# Mutating a minibinder against a Eubacteriales acyltransferase

The starting design was a 67-residue minibinder modelled against an acyltransferase from Eubacteriales, possibly a single domain of the enzyme. All structures and changes in binding described here were predicted, and none was measured.

Target sequence: MNKIGRYIYGTEEFVRKVFYKIFRESVIKSSLGNCGKNVHIAEKSDIKGIGNISIGDDVAIGPHALLWTTRANIIIKEKVVIGPRLSIITGDHKMNAVGKYMADVTDEEKDEENDQDVIIEKDVWIGANVTILKGVTVAEGCVIGGGV

Starting design: MSRRFNINPRPPADPNVPDVQVFEGDDPDEVAVVYSYRGQTLVKPIPRRLEGAAPEIIERYAREYLN

Folding the sequences together gives this model.
Amino acid sequence: MNKIGRYIYGTEEFVRKVFYKIFRESVIKSSLGNCGKNVHIAEKSDIKGIGNISIGDDVAIGPHALLWTTRANIIIKEKVVIGPRLSIITGDHKMNAVGKYMADVTDEEKDEENDQDVIIEKDVWIGANVTILKGVTVAEGCVIGGGV
Amino acid sequence: MSRRFNINPRPPADPNVPDVQVFEGDDPDEVAVVYSYRGQTLVKPIPRRLEGAAPEIIERYAREYLN
Repeated sequence: MNKIGRYIYGTEEFVRKVFYKIFRESVIKSSLGNCGKNVHIAEKSDIKGIGNISIGDDVAIGPHALLWTTRANIIIKEKVVIGPRLSIITGDHKMNAVGKYMADVTDEEKDEENDQDVIIEKDVWIGANVTILKGVTVAEGCVIGGGV
Repeated sequence: MSRRFNINPRPPADPNVPDVQVFEGDDPDEVAVVYSYRGQTLVKPIPRRLEGAAPEIIERYAREYLN
């Protein structure tokens, strides 16, 4: 129907992807606690605690990844392939869906002491829309969230 | 005091039916669940007392990312 609209959409997508590849992705990879060779991190990630995130060789991470950690580590071993919208959170944080916050500083300090590592062993394939919370190790060679 | 769970889940047979897989960890009072339904997968430790609950109860518990 509207071929001009499709051209504009395609051009804007290309420019955004080029800018990300040249500048943003390199900054993310250099900020990680460890980053192996041939690592690809797609755009629009949300990363907290980047110095405690380690990524091995030959890892690909899809767009919109949410990697939130503070004291614990997120460890992604080599040859892991991850689809869009992965979320990894290593700690507890009390916040309800409507944005009301009842915790005081003392309660948050107790919750932060319960942070636990999340480890993705090598050769794991993670599909779309997977959320992994604290203390979980995904065994080598697993397929999680094989998706439709 | 770190809690660790090793999970090796199987793919669900039918994405339109809630699927729950349970994995043991180091703490006998907790288990890890892998909940899959309609293209979403949640992996979360839960109290062991909940491991036999109905899938909708497990789903509600597992979606509380900040508990």

The binder lay against the target mainly through backbone pairing. In its first strand and the following loop, F5 and I7 hydrogen-bonded to target G135, T137 and A139. In its fourth strand, T41 and V43 paired with target N129, T131 and L133. Binder I7, P9, V43 and helical Y65 covered a nonpolar patch that included target L133, V136 and I144. Mutations below always refer to the binder, and the parent sequence is the best design up to that point.

1. Per the model, N6R with L42A probably boosted affinity. Loop residue N6 had rested against target T137, whereas the longer, positive arginine formed a salt bridge with target E121 and touched A139. In the fourth strand, alanine gave up most of the leucine's contact with target T131. Charge pairing plausibly helped, although neither mutation was tried alone. Both were carried forward.

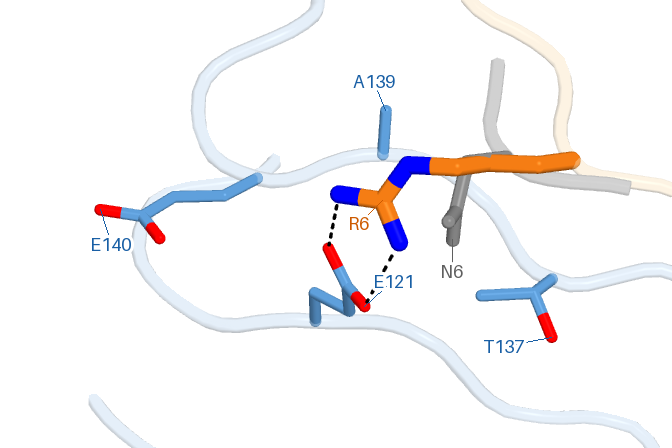
N6R near target E121, T137 and A139, with the old side chain gray, the new one orange and target residues blue. The close-ups each come from a single predicted structure, whose polar contacts are dashed; the text follows the consensus of the predictions, so the two can differ.

2. Of the parent sequence and the F5V/L66Y variant, the better predicted binder was the parent, by a wide margin. Valine preserved the first strand's backbone bonds to target G135 and T137. The bulkier tyrosine in the helix left target T131 and only grazed H93, K94 and M95. Binder P45 and Y61 also lost contacts, suggesting looser packing.

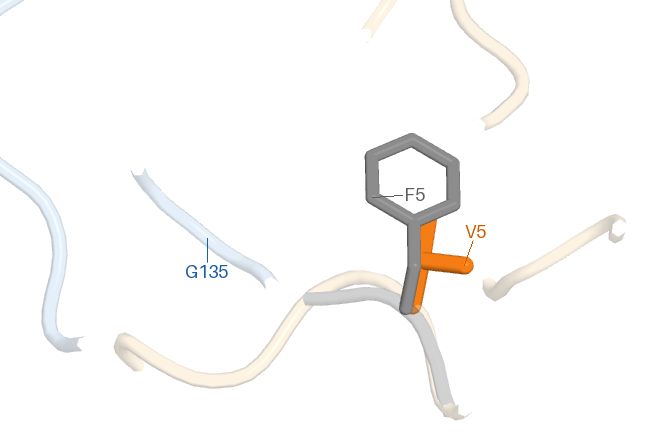
F5V beside target G135.

3. Once R3Y and E64D were introduced, binding was expected to fall sharply. First-strand R3 had only brushed target Q116 and G135, and helical E64 had no stable contact. The variant could not be placed on the target with confidence, so its contacts offered no explanation.

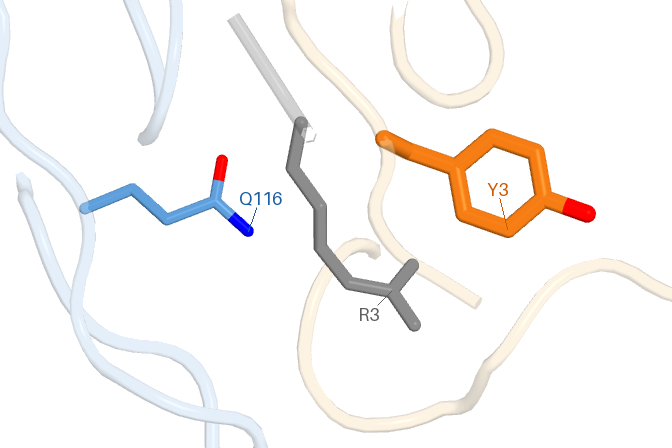
R3Y near target Q116, with the variant overlaid on the earlier pose.

4. With F23A and K44A, predicted binding came out stronger. Position 23, in the second strand, stayed clear of the target, while fourth-strand A44 touched target L133 as lysine had. The binder shifted, bringing its R4, N8 and Y61 against target G135, A139 and K94, respectively. Removing bulk may have let it settle differently. This variant became the parent sequence.

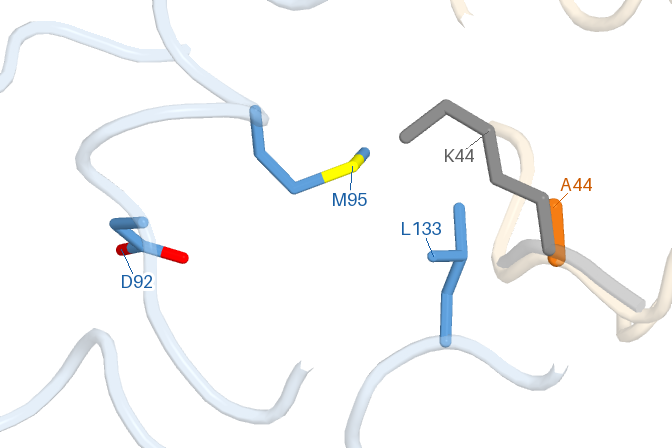
K44A near target D92, M95 and L133.

5. The V33A/A42L variant probably raised affinity, according to the model, and was kept. Position 33, in the third strand, made no lasting target contact. The restored leucine lay against target T131 again, and neighbouring binder residues T41 and V43 gained contact with target V130 and I132. Since both removing and restoring leucine accompanied gains, its own contribution remained uncertain.

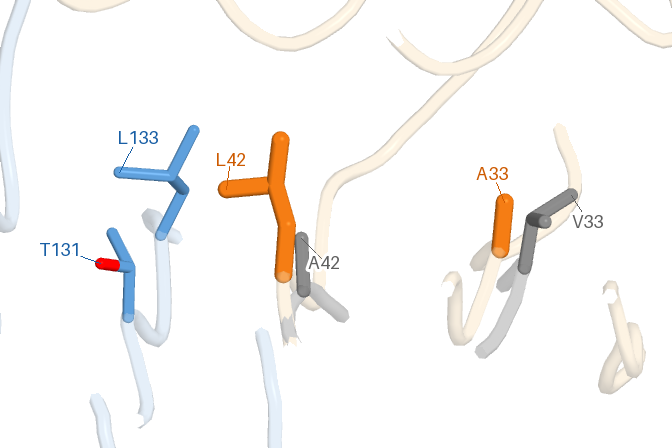
A42L and V33A, with target T131 and L133.

6. Between the V43L/A44V variant and its parent, the prediction strongly favored the parent. In the fourth strand, L43 retained the backbone bonds to target T131 and L133 and the packing against I132 and V136, and V44 still touched target L133. These contacts did not explain the loss, though the larger side chains may have fitted poorly.

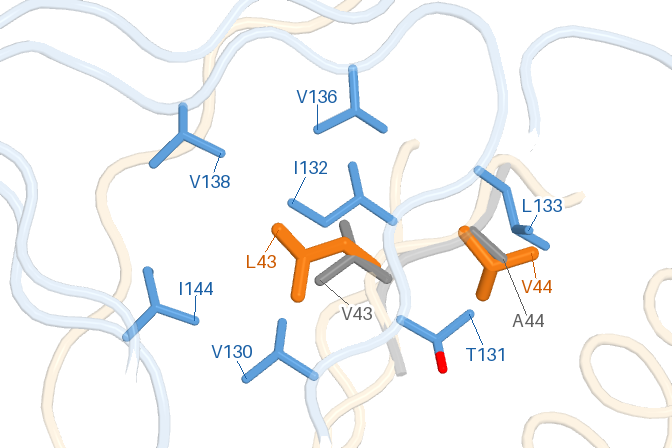
V43L and A44V among target T131, I132, L133 and V136.

7. With A62L and E64D in the helix, binding was expected to decrease. Leucine lost the alanine's faint contact with target L133, and position 64 remained off the interface. Binder Y65 gained a hydrogen bond to target D92, but binder R4 lost one to target Q116. A changed helix may have disturbed the fit elsewhere.

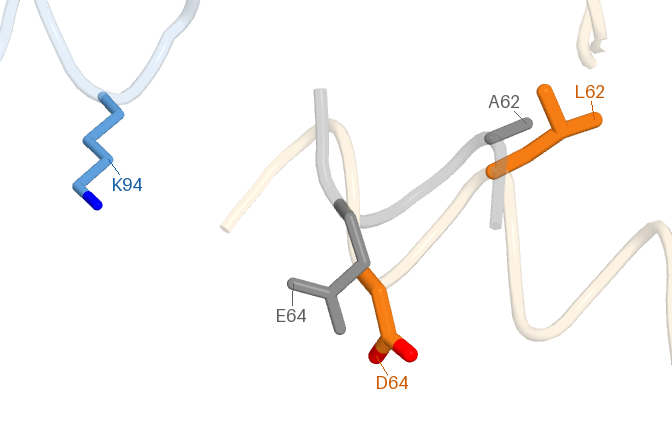
E64D and A62L, with target K94.

8. With E30F and P55E, computed binding came out stronger, and both were retained. Neither position, in the third strand and helix respectively, touched the target consistently, so the effect was presumably indirect. The pose shifted, and binder M1 paired with the backbone of target D117. The first strand now sat in a new register, with R3 bonded to target G135 and T137, and F5 to target T137 and A139.

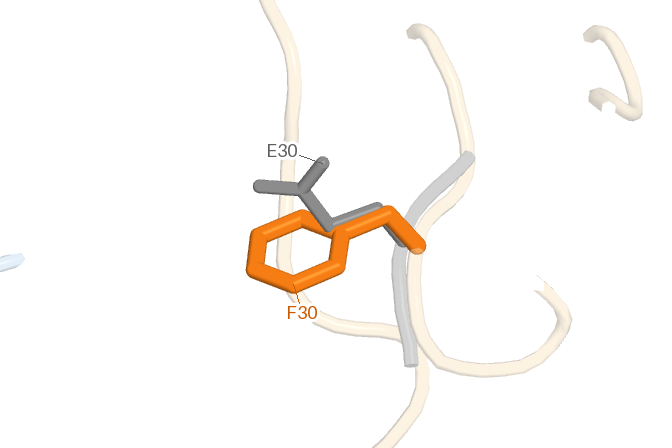
E30F, with the old binder overlaid on the new pose and no target residue near enough to draw.

9. The model indicated that F5L with A44R probably lowered affinity greatly. Arginine formed salt bridges with target D92 and E112, but also approached the like-charged target K134. Position 5 lost its backbone bond to target A139, and binder M1 lost its pairing with target D117. Weakened strand pairing may have outweighed the new salt bridges.

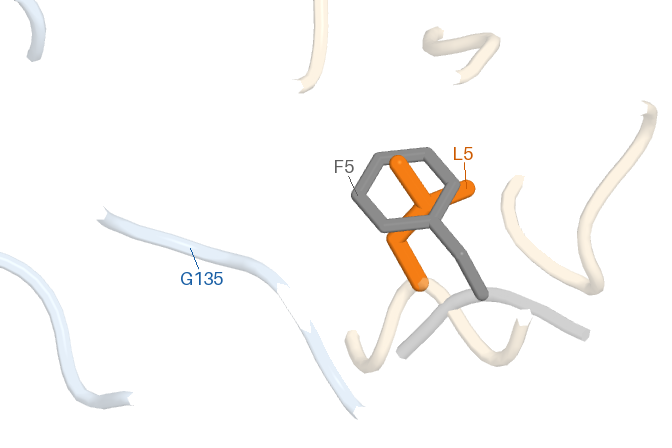
F5L beside target G135, with the old binder overlaid on the new pose.

10. Of the F5Y/V43I variant and the parent sequence, the parent was predicted to bind far better. Both positions kept their backbone bonds. Tyrosine added contact with target V136, and isoleucine reached target I132 and I144, yet binder M1 again lost its backbone bond to target D117. Extra nonpolar contact thus did not guarantee a better fit.

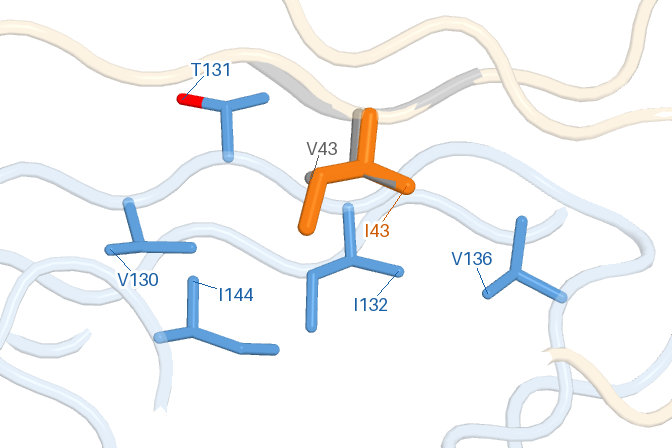
V43I among target V130, T131, I132, V136 and I144.

11. Once R3D and F5L were placed in the first strand, expected binding dropped steeply. Aspartate lost the arginine's backbone bonds to target G135 and T137 and sat near target E121, where like charges would repel. The pose moved, and the backbone bonds from position 5 to target A139 and from binder M1 to target D117 disappeared.

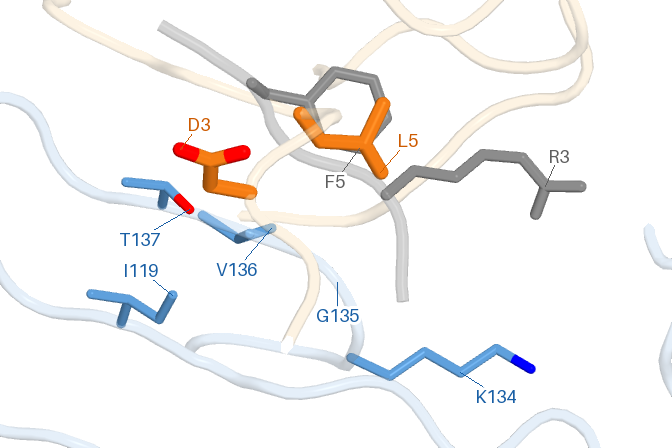
F5L and R3D near target K134, G135, V136 and T137, with the old binder overlaid on the new pose.

12. With F30T and A44K, predicted binding came out about equal to that of the parent, which was kept. Position 30 remained away from the target. Lysine preserved contact with target L133 and added a salt bridge to E112. A long, positive side chain therefore seemed tolerable at position 44, pointing to F5L as the likelier problem in variant 9.

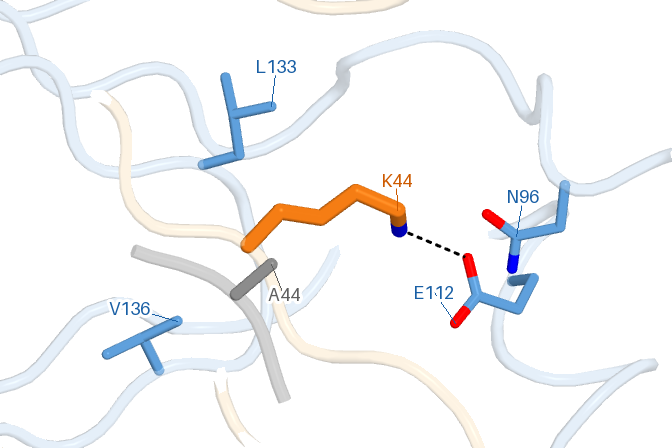
A44K near target N96, E112, L133 and V136.

13. M1H with I7L, both in loops, probably left modelled affinity unchanged and was not adopted. Histidine kept the hydrogen bonds to target D117, which used the binder's backbone and so need not depend on methionine. Leucine, similar in size and character to isoleucine, still covered target I144 and also reached V138.

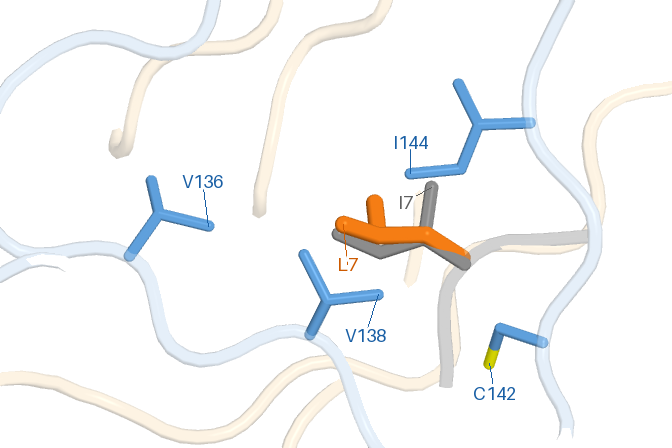
I7L beside target V136, V138, C142 and I144.

14. Of the E56S/Y61W variant and its parent, neither was the better predicted binder, so the parent stood. In the helix, serine replaced the glutamate's packing against target Y101 with a backbone hydrogen bond. Tryptophan stayed on target L133 but left A97, suggesting that either aromatic ring could cover the leucine.

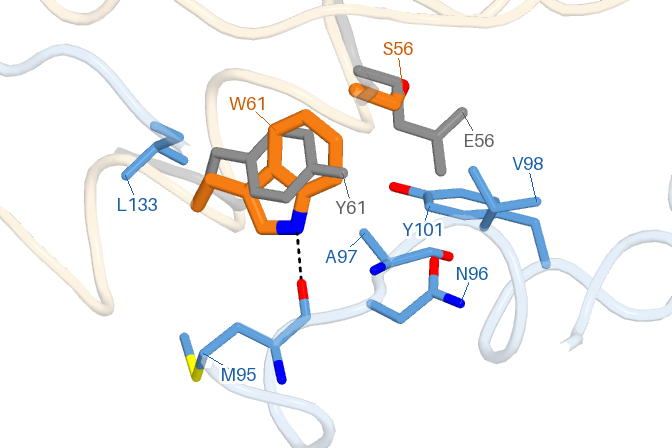
Y61W and E56S near target A97, V98, Y101 and L133.

15. With R4Y and F5L in the first strand, binding was expected to decline greatly. Tyrosine touched target T137 but could not reproduce the arginine's salt bridge with target E121. As in the other F5L variants, the backbone bonds to target A139 and D117 were lost, which implicated leucine without isolating it.

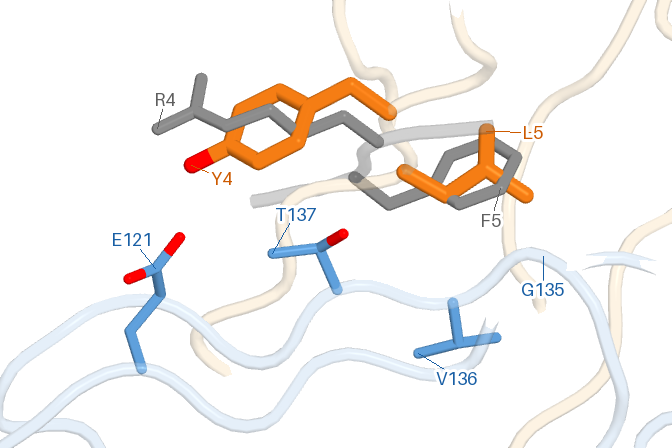
F5L and R4Y near target E121, G135, V136 and T137, with the old binder overlaid on the new pose.

16. With R4Q and P47A, computed binding stayed about level, and the parent was retained. Glutamine still lay against target T137 and A139 but lost the salt bridge to E121. At fourth-strand position 47, alanine gave up the proline's contact with target V98. Neither lost interaction therefore appeared essential.

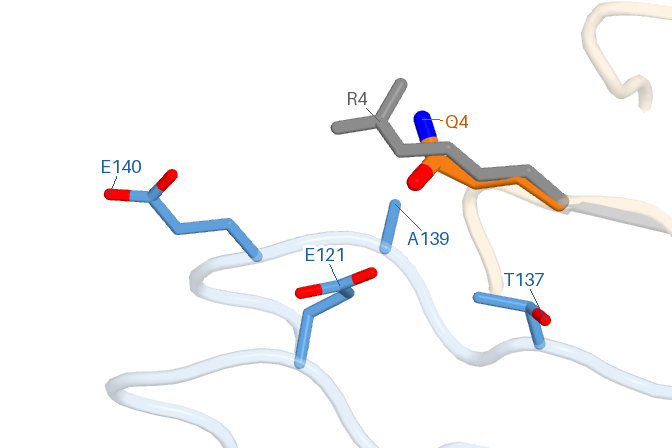
R4Q near target E121, T137, A139 and E140.

The best design overall was variant 8, which carried N6R, F23A, E30F, V33A, K44A and P55E. It was predicted to bind far better than the starting design, with a confidently modelled interface.

Final design: MSRRFRINPRPPADPNVPDVQVAEGDDPDFVAAVYSYRGQTLVAPIPRRLEGAAEEIIERYAREYLN

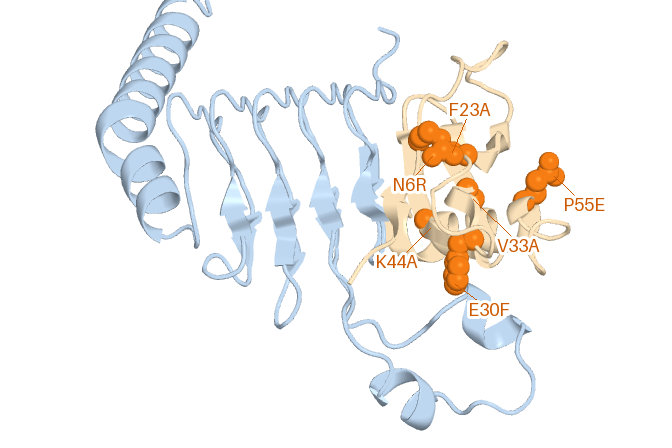
The final complex, with the target pale blue, the binder pale orange and side chains differing from the start as orange spheres.

Against this target, the predictions favored intact backbone pairing: binder M1, R3 and F5 with target D117, G135, T137 and A139, and binder T41 and V43 with target N129, T131 and L133. Phenylalanine at position 5 and valine at 43 were the safest choices, since every variant replacing either fared much worse, although always with a second mutation present.

Around these strands, the predictions favored nonpolar cover: isoleucine or leucine at binder position 7 against target I144, and aromatic rings at 61 and 65 against target L133. Position 44 accepted alanine or lysine, and position 4 arginine or glutamine. The changes to avoid were an acidic residue at position 3 near target E121, extra bulk at 43, and added salt bridges or packing that came at the expense of backbone hydrogen bonds.